User: The target is a rubredoxin-like sequence, possibly a single domain, from the anaerobic nitric oxide reductase flavorubredoxin of Clostridiaceae.

Target: MDPAGYEVVPEAPSPIPSESATPMNTEMPTYVCTVCGYVYDPVAGDPDNGVDPGTPWEEVPSDWTCPLCGVGKDQFEQN

Starting minibinder, 94 residues: SEEEEVEEFIRALKSGEGKEFYRRMVEKAKKSERGRRRLMRVLRGATRRLYDEGELSEKIKRFLRILFRMLMENTFTEEDEREAERLLDEIANQ

Predicted starting complex, target first:
């Protein structure tokens, strides 16, 4: 009992899959305070200051400050 | 008060007398957790004020990074202390 079909699938050209070729280090990178060395880790967030675990850096509010030294996001660099 | 200590730290950072004040604060931090927490609070306040006033020069940031690292790790190596004092001299002589 085989499906006999001439279904010519209009196969789009084989899209090159946009898969993660690099395992982990670019999906939610950490950011480090260049003044004091505090590391913002998106997996942990900063929940005591309203930044839930899983928050990517881009979603951290612009008025958020380093919980250790108080400087703004402009003093942070991607690790 | 904490505010007065922050002001004194900032003044000391920019003057030729800053090393004696700095050494005293570090010695208290080495001797007790209370001293370490006090210096951490002063550093946080001074950093915030310098940041708000646009005065966080690259030398000041290097100095602060060493101090924050020493306090967070509770580890005061001779190399870190010498470099911190060298930077303090450079900041005061600008």
């Amino acid at each position: 009992m085989d499906p006999a079909g001439y279904e010519v699938v209009p196969e789009a050209p084989s899209p090159i899959p946009s898969e993660s070729a690099t395992p982990m280090n670019t999906e939610m990178p950490t950011y480090v305070c260049t003044v004091c060395g505090y590391v913002y880790d998106p997996v942990a967030g900063d929940p005591d200051n309203g930044v839930d675990p899983g928050t990517p850096w881009e979603e951290v509010p612009s008025d958020w400050t380093c919980p250790l030294c108080g400087v703004g996001k402009d003093q942070f660099e991607q690790n | 008060s904490e505010e007065e200590e922050v002001e004194e730290f900032i003044r000391a950072l920019k003057s030729g007398e800053g090393k004696e004040f700095y050494r005293r604060m570090v010695e208290k931090a080495k001797k007790s957790e209370r001293g370490r927490r006090r210096l951490m609070r002063v550093l946080r306040g001074a950093t915030r004020r310098l940041y708000d006033e646009g005065e966080l020069s690259e030398k000041i940031k290097r100095f602060l990074r060493i101090l924050f690292r020493m306090l967070m790790e509770n580890t005061f190596t001779e190399e870190d202390e010498r470099e911190a004092e060298r930077l303090l001299d450079e900041i005061a002589n600008q």

What site does the binder cover?

Reply: Mainly two cysteine-bearing loops of the target, around V35 and C36 and from L68 to G72, plus the nearby polar D74 and Q75. The binder meets them with R44, T47, R48 and Y51 on helix 3, and K61, L64, R65, F68 and M72 on helix 4. All structures and binding changes here are computed predictions, not laboratory measurements. Each round mutates the parent, meaning the best design so far.

User: What does R48→Y/Y51→H/M72→V do in the first round?

Reply: Computed binding goes down sharply. In the parent, binder R48 hydrogen-bonds to the backbone of target G70, binder Y51 to target D74 and the G72 backbone, and binder M72 rests against target L68. Histidine and valine may be too short to preserve those contacts, but the variant has no reliable placement, and no single mutation can be blamed.

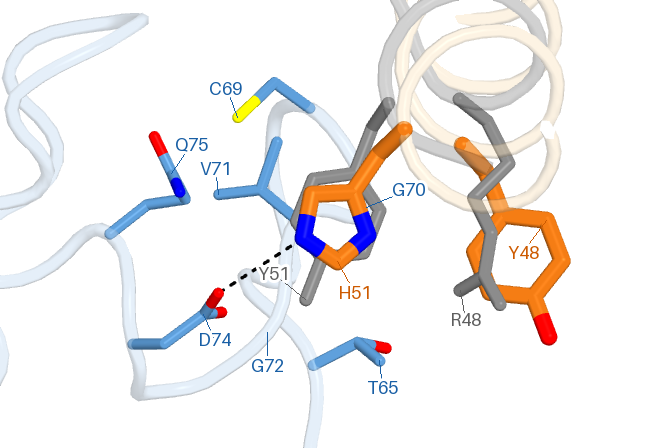
Y51→H and R48→Y near target G70, G72 and D74, with old side chains gray, new ones orange and target residues blue. In every panel, a dashed line is a polar contact in that particular model; the discussion ignores those that don't recur across predictions.

User: And R48→L/L56→K?

Reply: The pair is predicted to be very harmful. Leucine cannot make arginine's side-chain hydrogen bond to target G70, and lysine puts a charge where the binder's loop residue L56 grazes target V35 and V71. Either could matter, though the new contacts are uncertain.

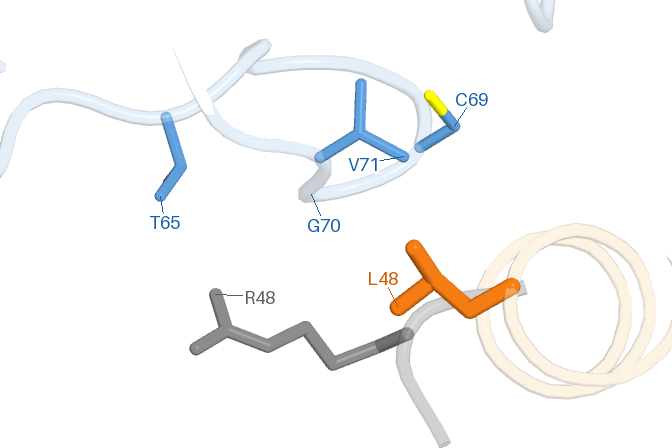
R48→L beside target C69, G70 and V71.

User: How does T47→I/R48→D/R65→K/F68→L fare?

Reply: It is far inferior by the score, with no dependable bound arrangement. Binder F68 normally covers target C36, L68 and C69, and leucine offers less surface for that. Aspartate also brings a negative charge toward an acidic target. These possible costs cannot be separated from the changes beside target C69 and G37.

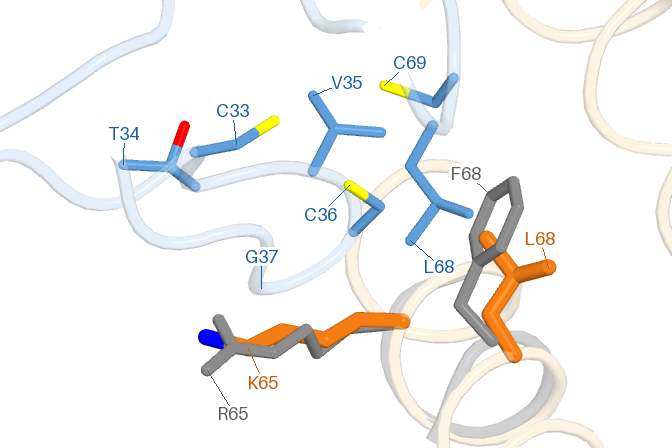
R65→K and F68→L, overlaid on the parent's pose, near target V35, C36 and L68.

User: What about T47→S/R65→Y/T75→R?

Reply: This is expected to enhance affinity, and it becomes the parent. Binder Y65 keeps the backbone-to-backbone hydrogen bond with target V35 and the contacts with C36 and G37, and now packs against V35 too. A flat ring plausibly suits this loop, though the credit may be shared. Binder S47 still touches target C69, while binder R75, in a loop, makes no lasting contact. The gain comes despite binder Y51 losing its bond to the target G72 backbone.

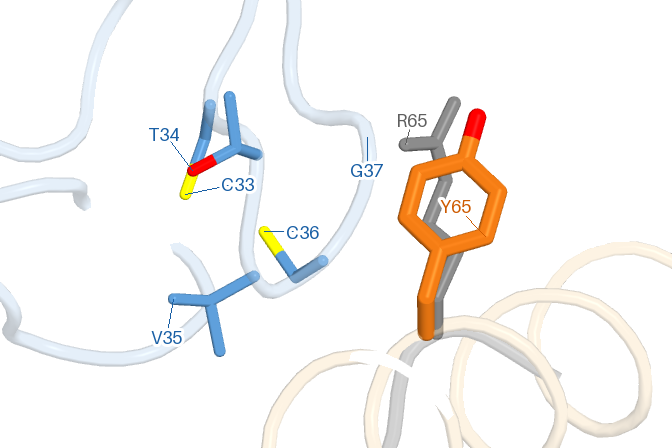
R65→Y with target V35, C36 and G37.

User: What happens with M25→A/Y65→A?

Reply: A large reduction in affinity is expected. Binder A65 retains the backbone bond to target V35, which needs no particular side chain, but loses the packing on V35, C36 and G37. That suggests the packing matters, although the helix 2 mutation, away from the target, could also affect the fold.

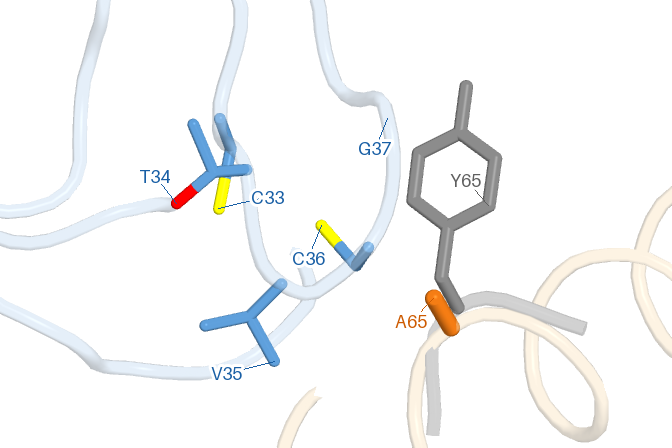
Y65→A with target V35, C36 and G37.

User: And K31→R/M40→L/A46→M/K59→S?

Reply: Computed binding goes up, so all four carry forward. These positions in binder helices 2, 3 and 4 have no consistent contact with the target before or after. Elsewhere, binder F68 gains a contact with target V35, perhaps through a small adjustment of the helices.

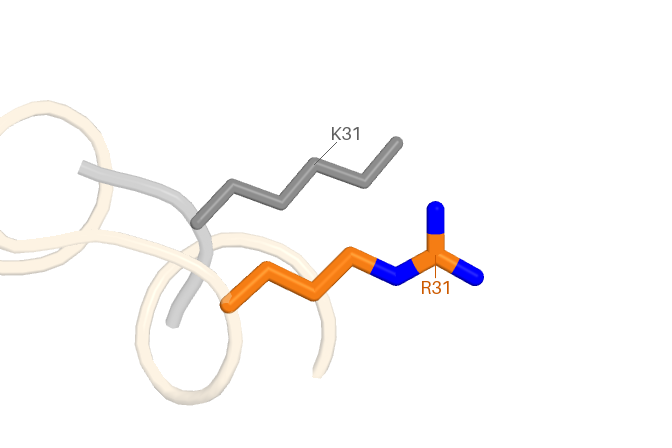
K31→R, with no target residue near enough to draw.

User: How does R31→D/E58→K/Y65→A/I66→R compare?

Reply: It is predicted to be strongly deleterious, and its position on the target is unresolved. Alanine again removes the ring that lies on target V35, C36 and G37. The other three positions do not engage the target in the parent, but their charge changes could disturb the binder itself.

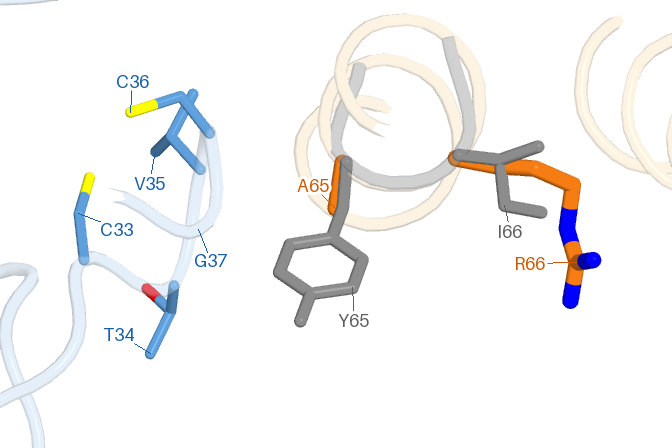
Y65→A and I66→R near target V35, C36 and G37.

User: What does M25→Q/E81→K bring?

Reply: The pair is predicted to be beneficial and joins the parent. Neither position, in binder helices 2 and 5, steadily touches the target in either design, so contacts do not explain the gain. A more positive binder might suit the acidic target, but that is conjecture.

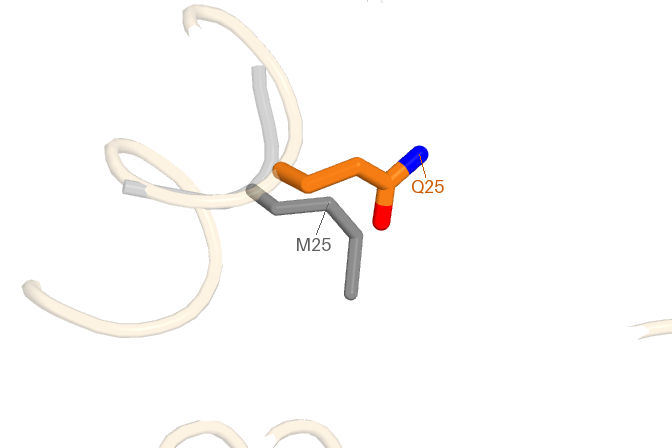
M25→Q, with no target residue within drawing range.

User: And R44→Q/S47→N/K61→R/F68→K?

Reply: Computed binding falls steeply, leaving no trustworthy complex. In the parent, binder R44 lies against target L68 and C69, binder S47 touches that same cysteine, and binder K61 hydrogen-bonds to target Q75. Besides altering all three, this round replaces the ring covering target V35, C36 and C69 with a charge, probably a poor match for that nonpolar patch.

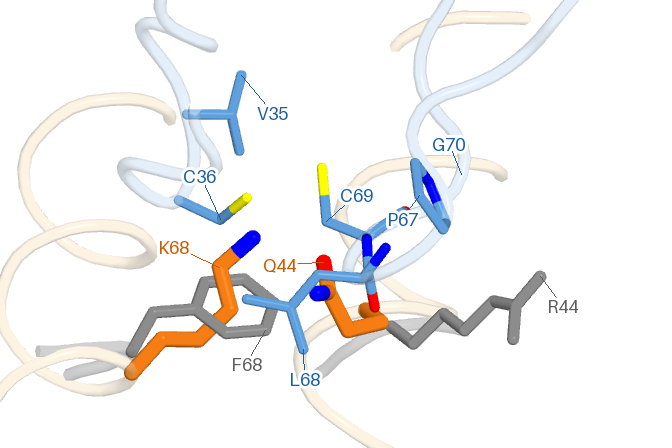
R44→Q and F68→K, overlaid on the parent's pose, near target V35, C36, L68 and C69.

User: What comes of Y51→F/F68→I/M72→L?

Reply: It is expected to reduce affinity greatly. Phenylalanine lacks the hydroxyl that binder Y51 offers to target D74, and the other two mutations put branched side chains where a ring and a flexible methionine meet the target loops. With no reliable geometry, it is only an inference that hydrophobicity alone is insufficient here.

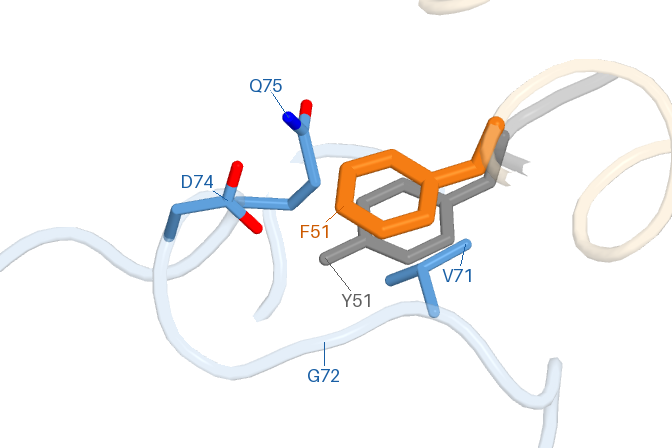
Y51→F, overlaid on the parent's pose, with target V71, G72, D74 and Q75.

User: How about R44→M/Y51→I/K61→N/Y65→M?

Reply: By the score it is much inferior, and the new contacts cannot be assigned. Both interface tyrosines go, one spanning target V71, G72, D74 and Q75, the other target V35 to G37. Isoleucine's side chain cannot bond to D74, and asparagine may not reach Q75 as lysine does.

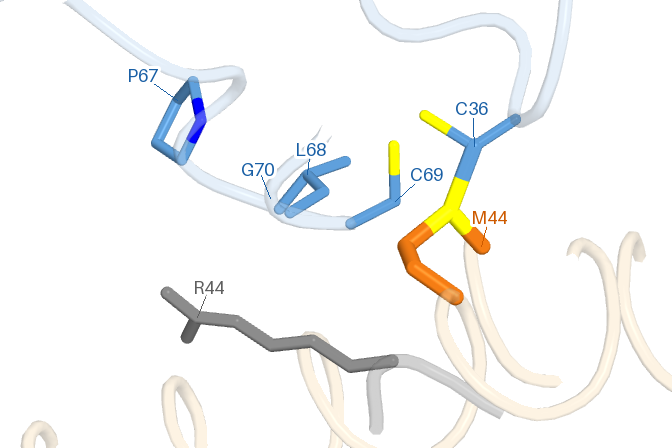
R44→M beside target P67, L68 and C69.

User: And L56→A/M72→L?

Reply: Together they are predicted to be very harmful, with no clear docking position. Binder L56 only brushes target V35, V71 and Q75, but it may support its own loop. Leucine may also fit against target L68 less well than the longer binder M72. Neither mutation is tested alone.

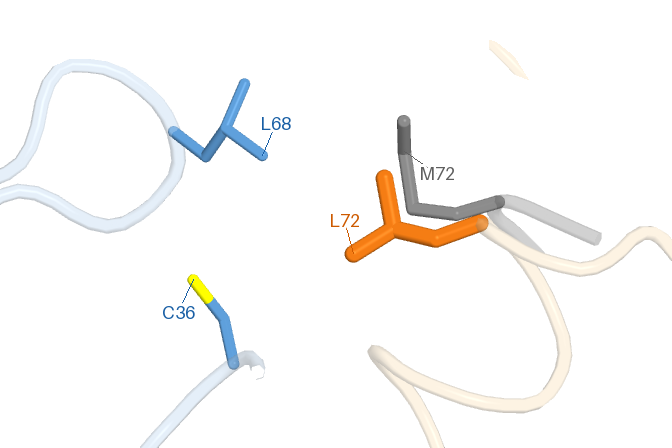
M72→L with target C36 and L68.

User: What is the result of R44→L/K61→A/R69→Q?

Reply: Computed binding drops a long way. Alanine cannot reproduce the hydrogen bond from binder K61 to target Q75. In this parent, R69 on binder helix 4 bonds to the backbone of target C36, which the shorter glutamine might miss. Packing on target L68 and C69 could change too, but the variant's placement is uncertain.

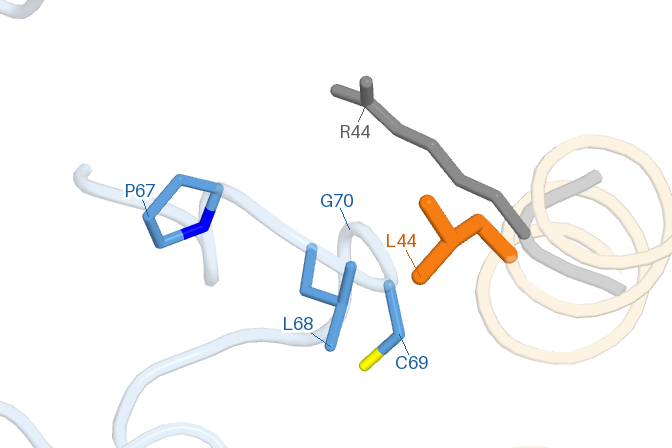
R44→L, overlaid on the parent's pose, beside target L68 and C69.

User: And L64→I/Y65→R?

Reply: This is inferior by the score, though less severely. Binder I64 still touches target V35, and binder R65 keeps the backbone bond and the packing along target V35 to G37. The losses are next door: binder F68 leaves target V35, and binder R69 loses its bond to target C36. The leucine and tyrosine may therefore help position their neighbours on helix 4.

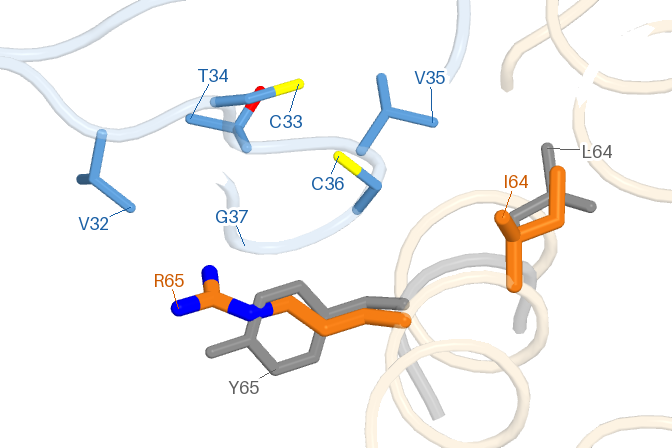
Y65→R and L64→I near target V35, C36 and G37.

User: What does R44→Y/L56→F do?

Reply: It is predicted to be highly deleterious, and no convincing complex emerges. Rings replace the flexible arginine lying on target L68 and C69 and the leucine skirting target V35 and V71. They may be too bulky or rigid for these spots.

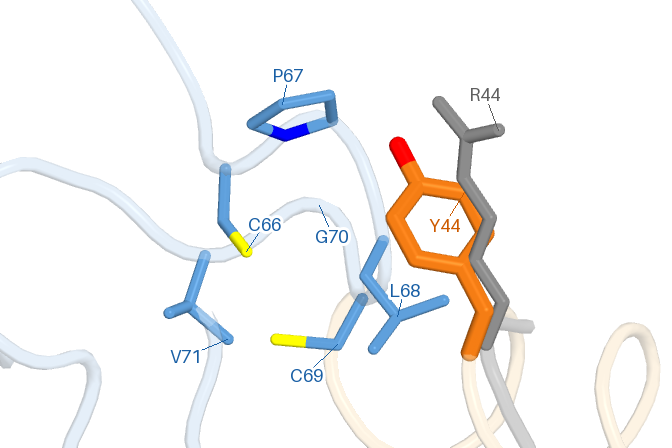
R44→Y, overlaid on the parent's pose, near target P67, L68 and C69.

User: How does F21→Y/Y51→E/Y65→A/F68→H turn out?

Reply: Affinity is expected to fall substantially. The new contacts are unknown, but glutamate could repel target D74, the hydrogen-bond partner of binder Y51. Alanine and histidine would also offer less nonpolar cover for target V35 and C36. Binder F21, on helix 2, lies outside the parent's interface.

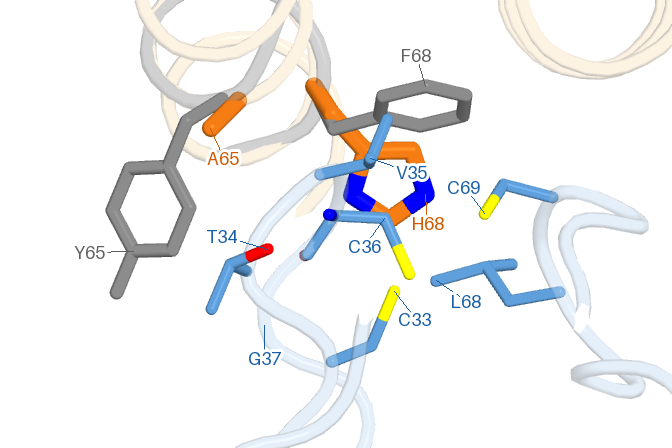
F68→H and Y65→A, overlaid on the parent's pose, with target V35, C36, G37 and C69.

User: And R48→H/Y51→H/L56→W/L64→I?

Reply: Computed binding goes far down, without a settled binding mode. Binder R48 and L56 only skim the target in this parent, yet rings there might crowd it. Histidine may fall short of target D74, and isoleucine changes the shape that binder L64 presents to target V35.

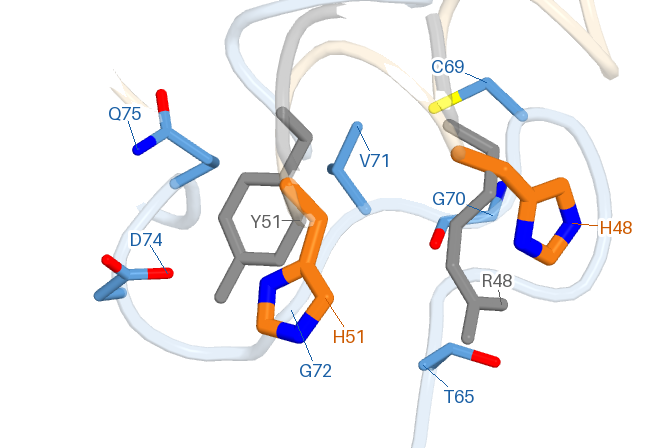
Y51→H and R48→H, overlaid on the parent's pose, near target G70, V71 and D74.

User: What about R48→W/R69→Q?

Reply: This pair is predicted to be severely harmful. Tryptophan adds bulk where binder R48 lightly meets target T65, C69 and G70, and glutamine again risks the bond to the target C36 backbone. Both explanations are tentative, since the variant cannot be placed reliably.

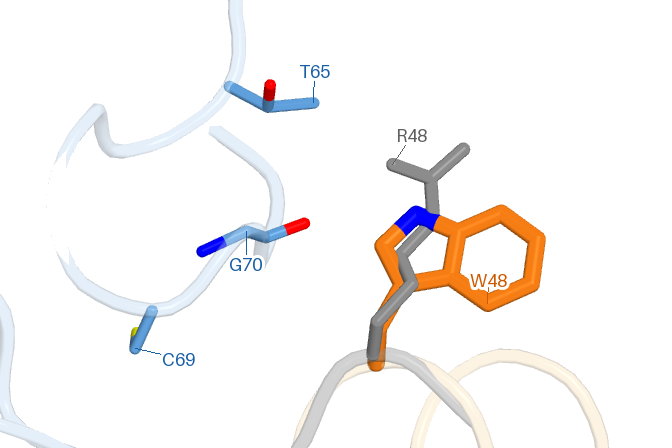
R48→W, overlaid on the parent's pose, with target T65, C69 and G70.

User: Which design is best overall?

Reply: The one carrying M25→Q/K31→R/M40→L/A46→M/T47→S/K59→S/R65→Y/T75→R/E81→K, from rounds four, six and eight. It is far superior to the start by the score, and its interface is confidently predicted.

Its sequence: SEEEEVEEFIRALKSGEGKEFYRRQVEKAKRSERGRRRLLRVLRGMSRRLYDEGELSESIKRFLYILFRMLMENRFTEEDKREAERLLDEIANQ

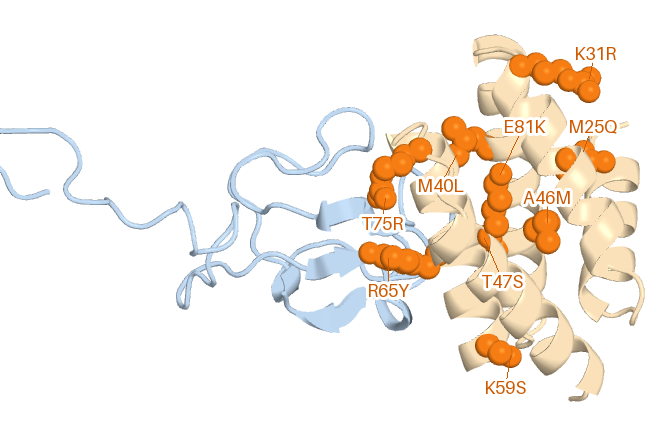
The final complex, with the target pale blue, the binder pale orange and side chains that differ from the start as orange spheres.

User: So what does this target want from a binder?

Reply: The predictions favor aromatic and nonpolar cover for its two loops. Binder Y65 lies along target V35, C36 and G37, and binder F68 bridges target V35, C36 and C69. Binder L64 and M72 add packing on target V35 and L68 respectively, while the binder's long R44 and small S47 meet target C69.

They also favor hydrogen-bond donors with enough reach: binder Y51 to target D74, binder K61 to target Q75, and binder R69 to the target C36 backbone.

They disfavor combinations that replace the rings at binder positions 51, 65 and 68, shorten those donors, or alter binder R44, M72 or even the lightly touching R48 and L56. Because mutations always come in groups, each individual preference is an inference. The predicted gains come from keeping this core, with tyrosine at 65, while mostly varying positions outside the interface.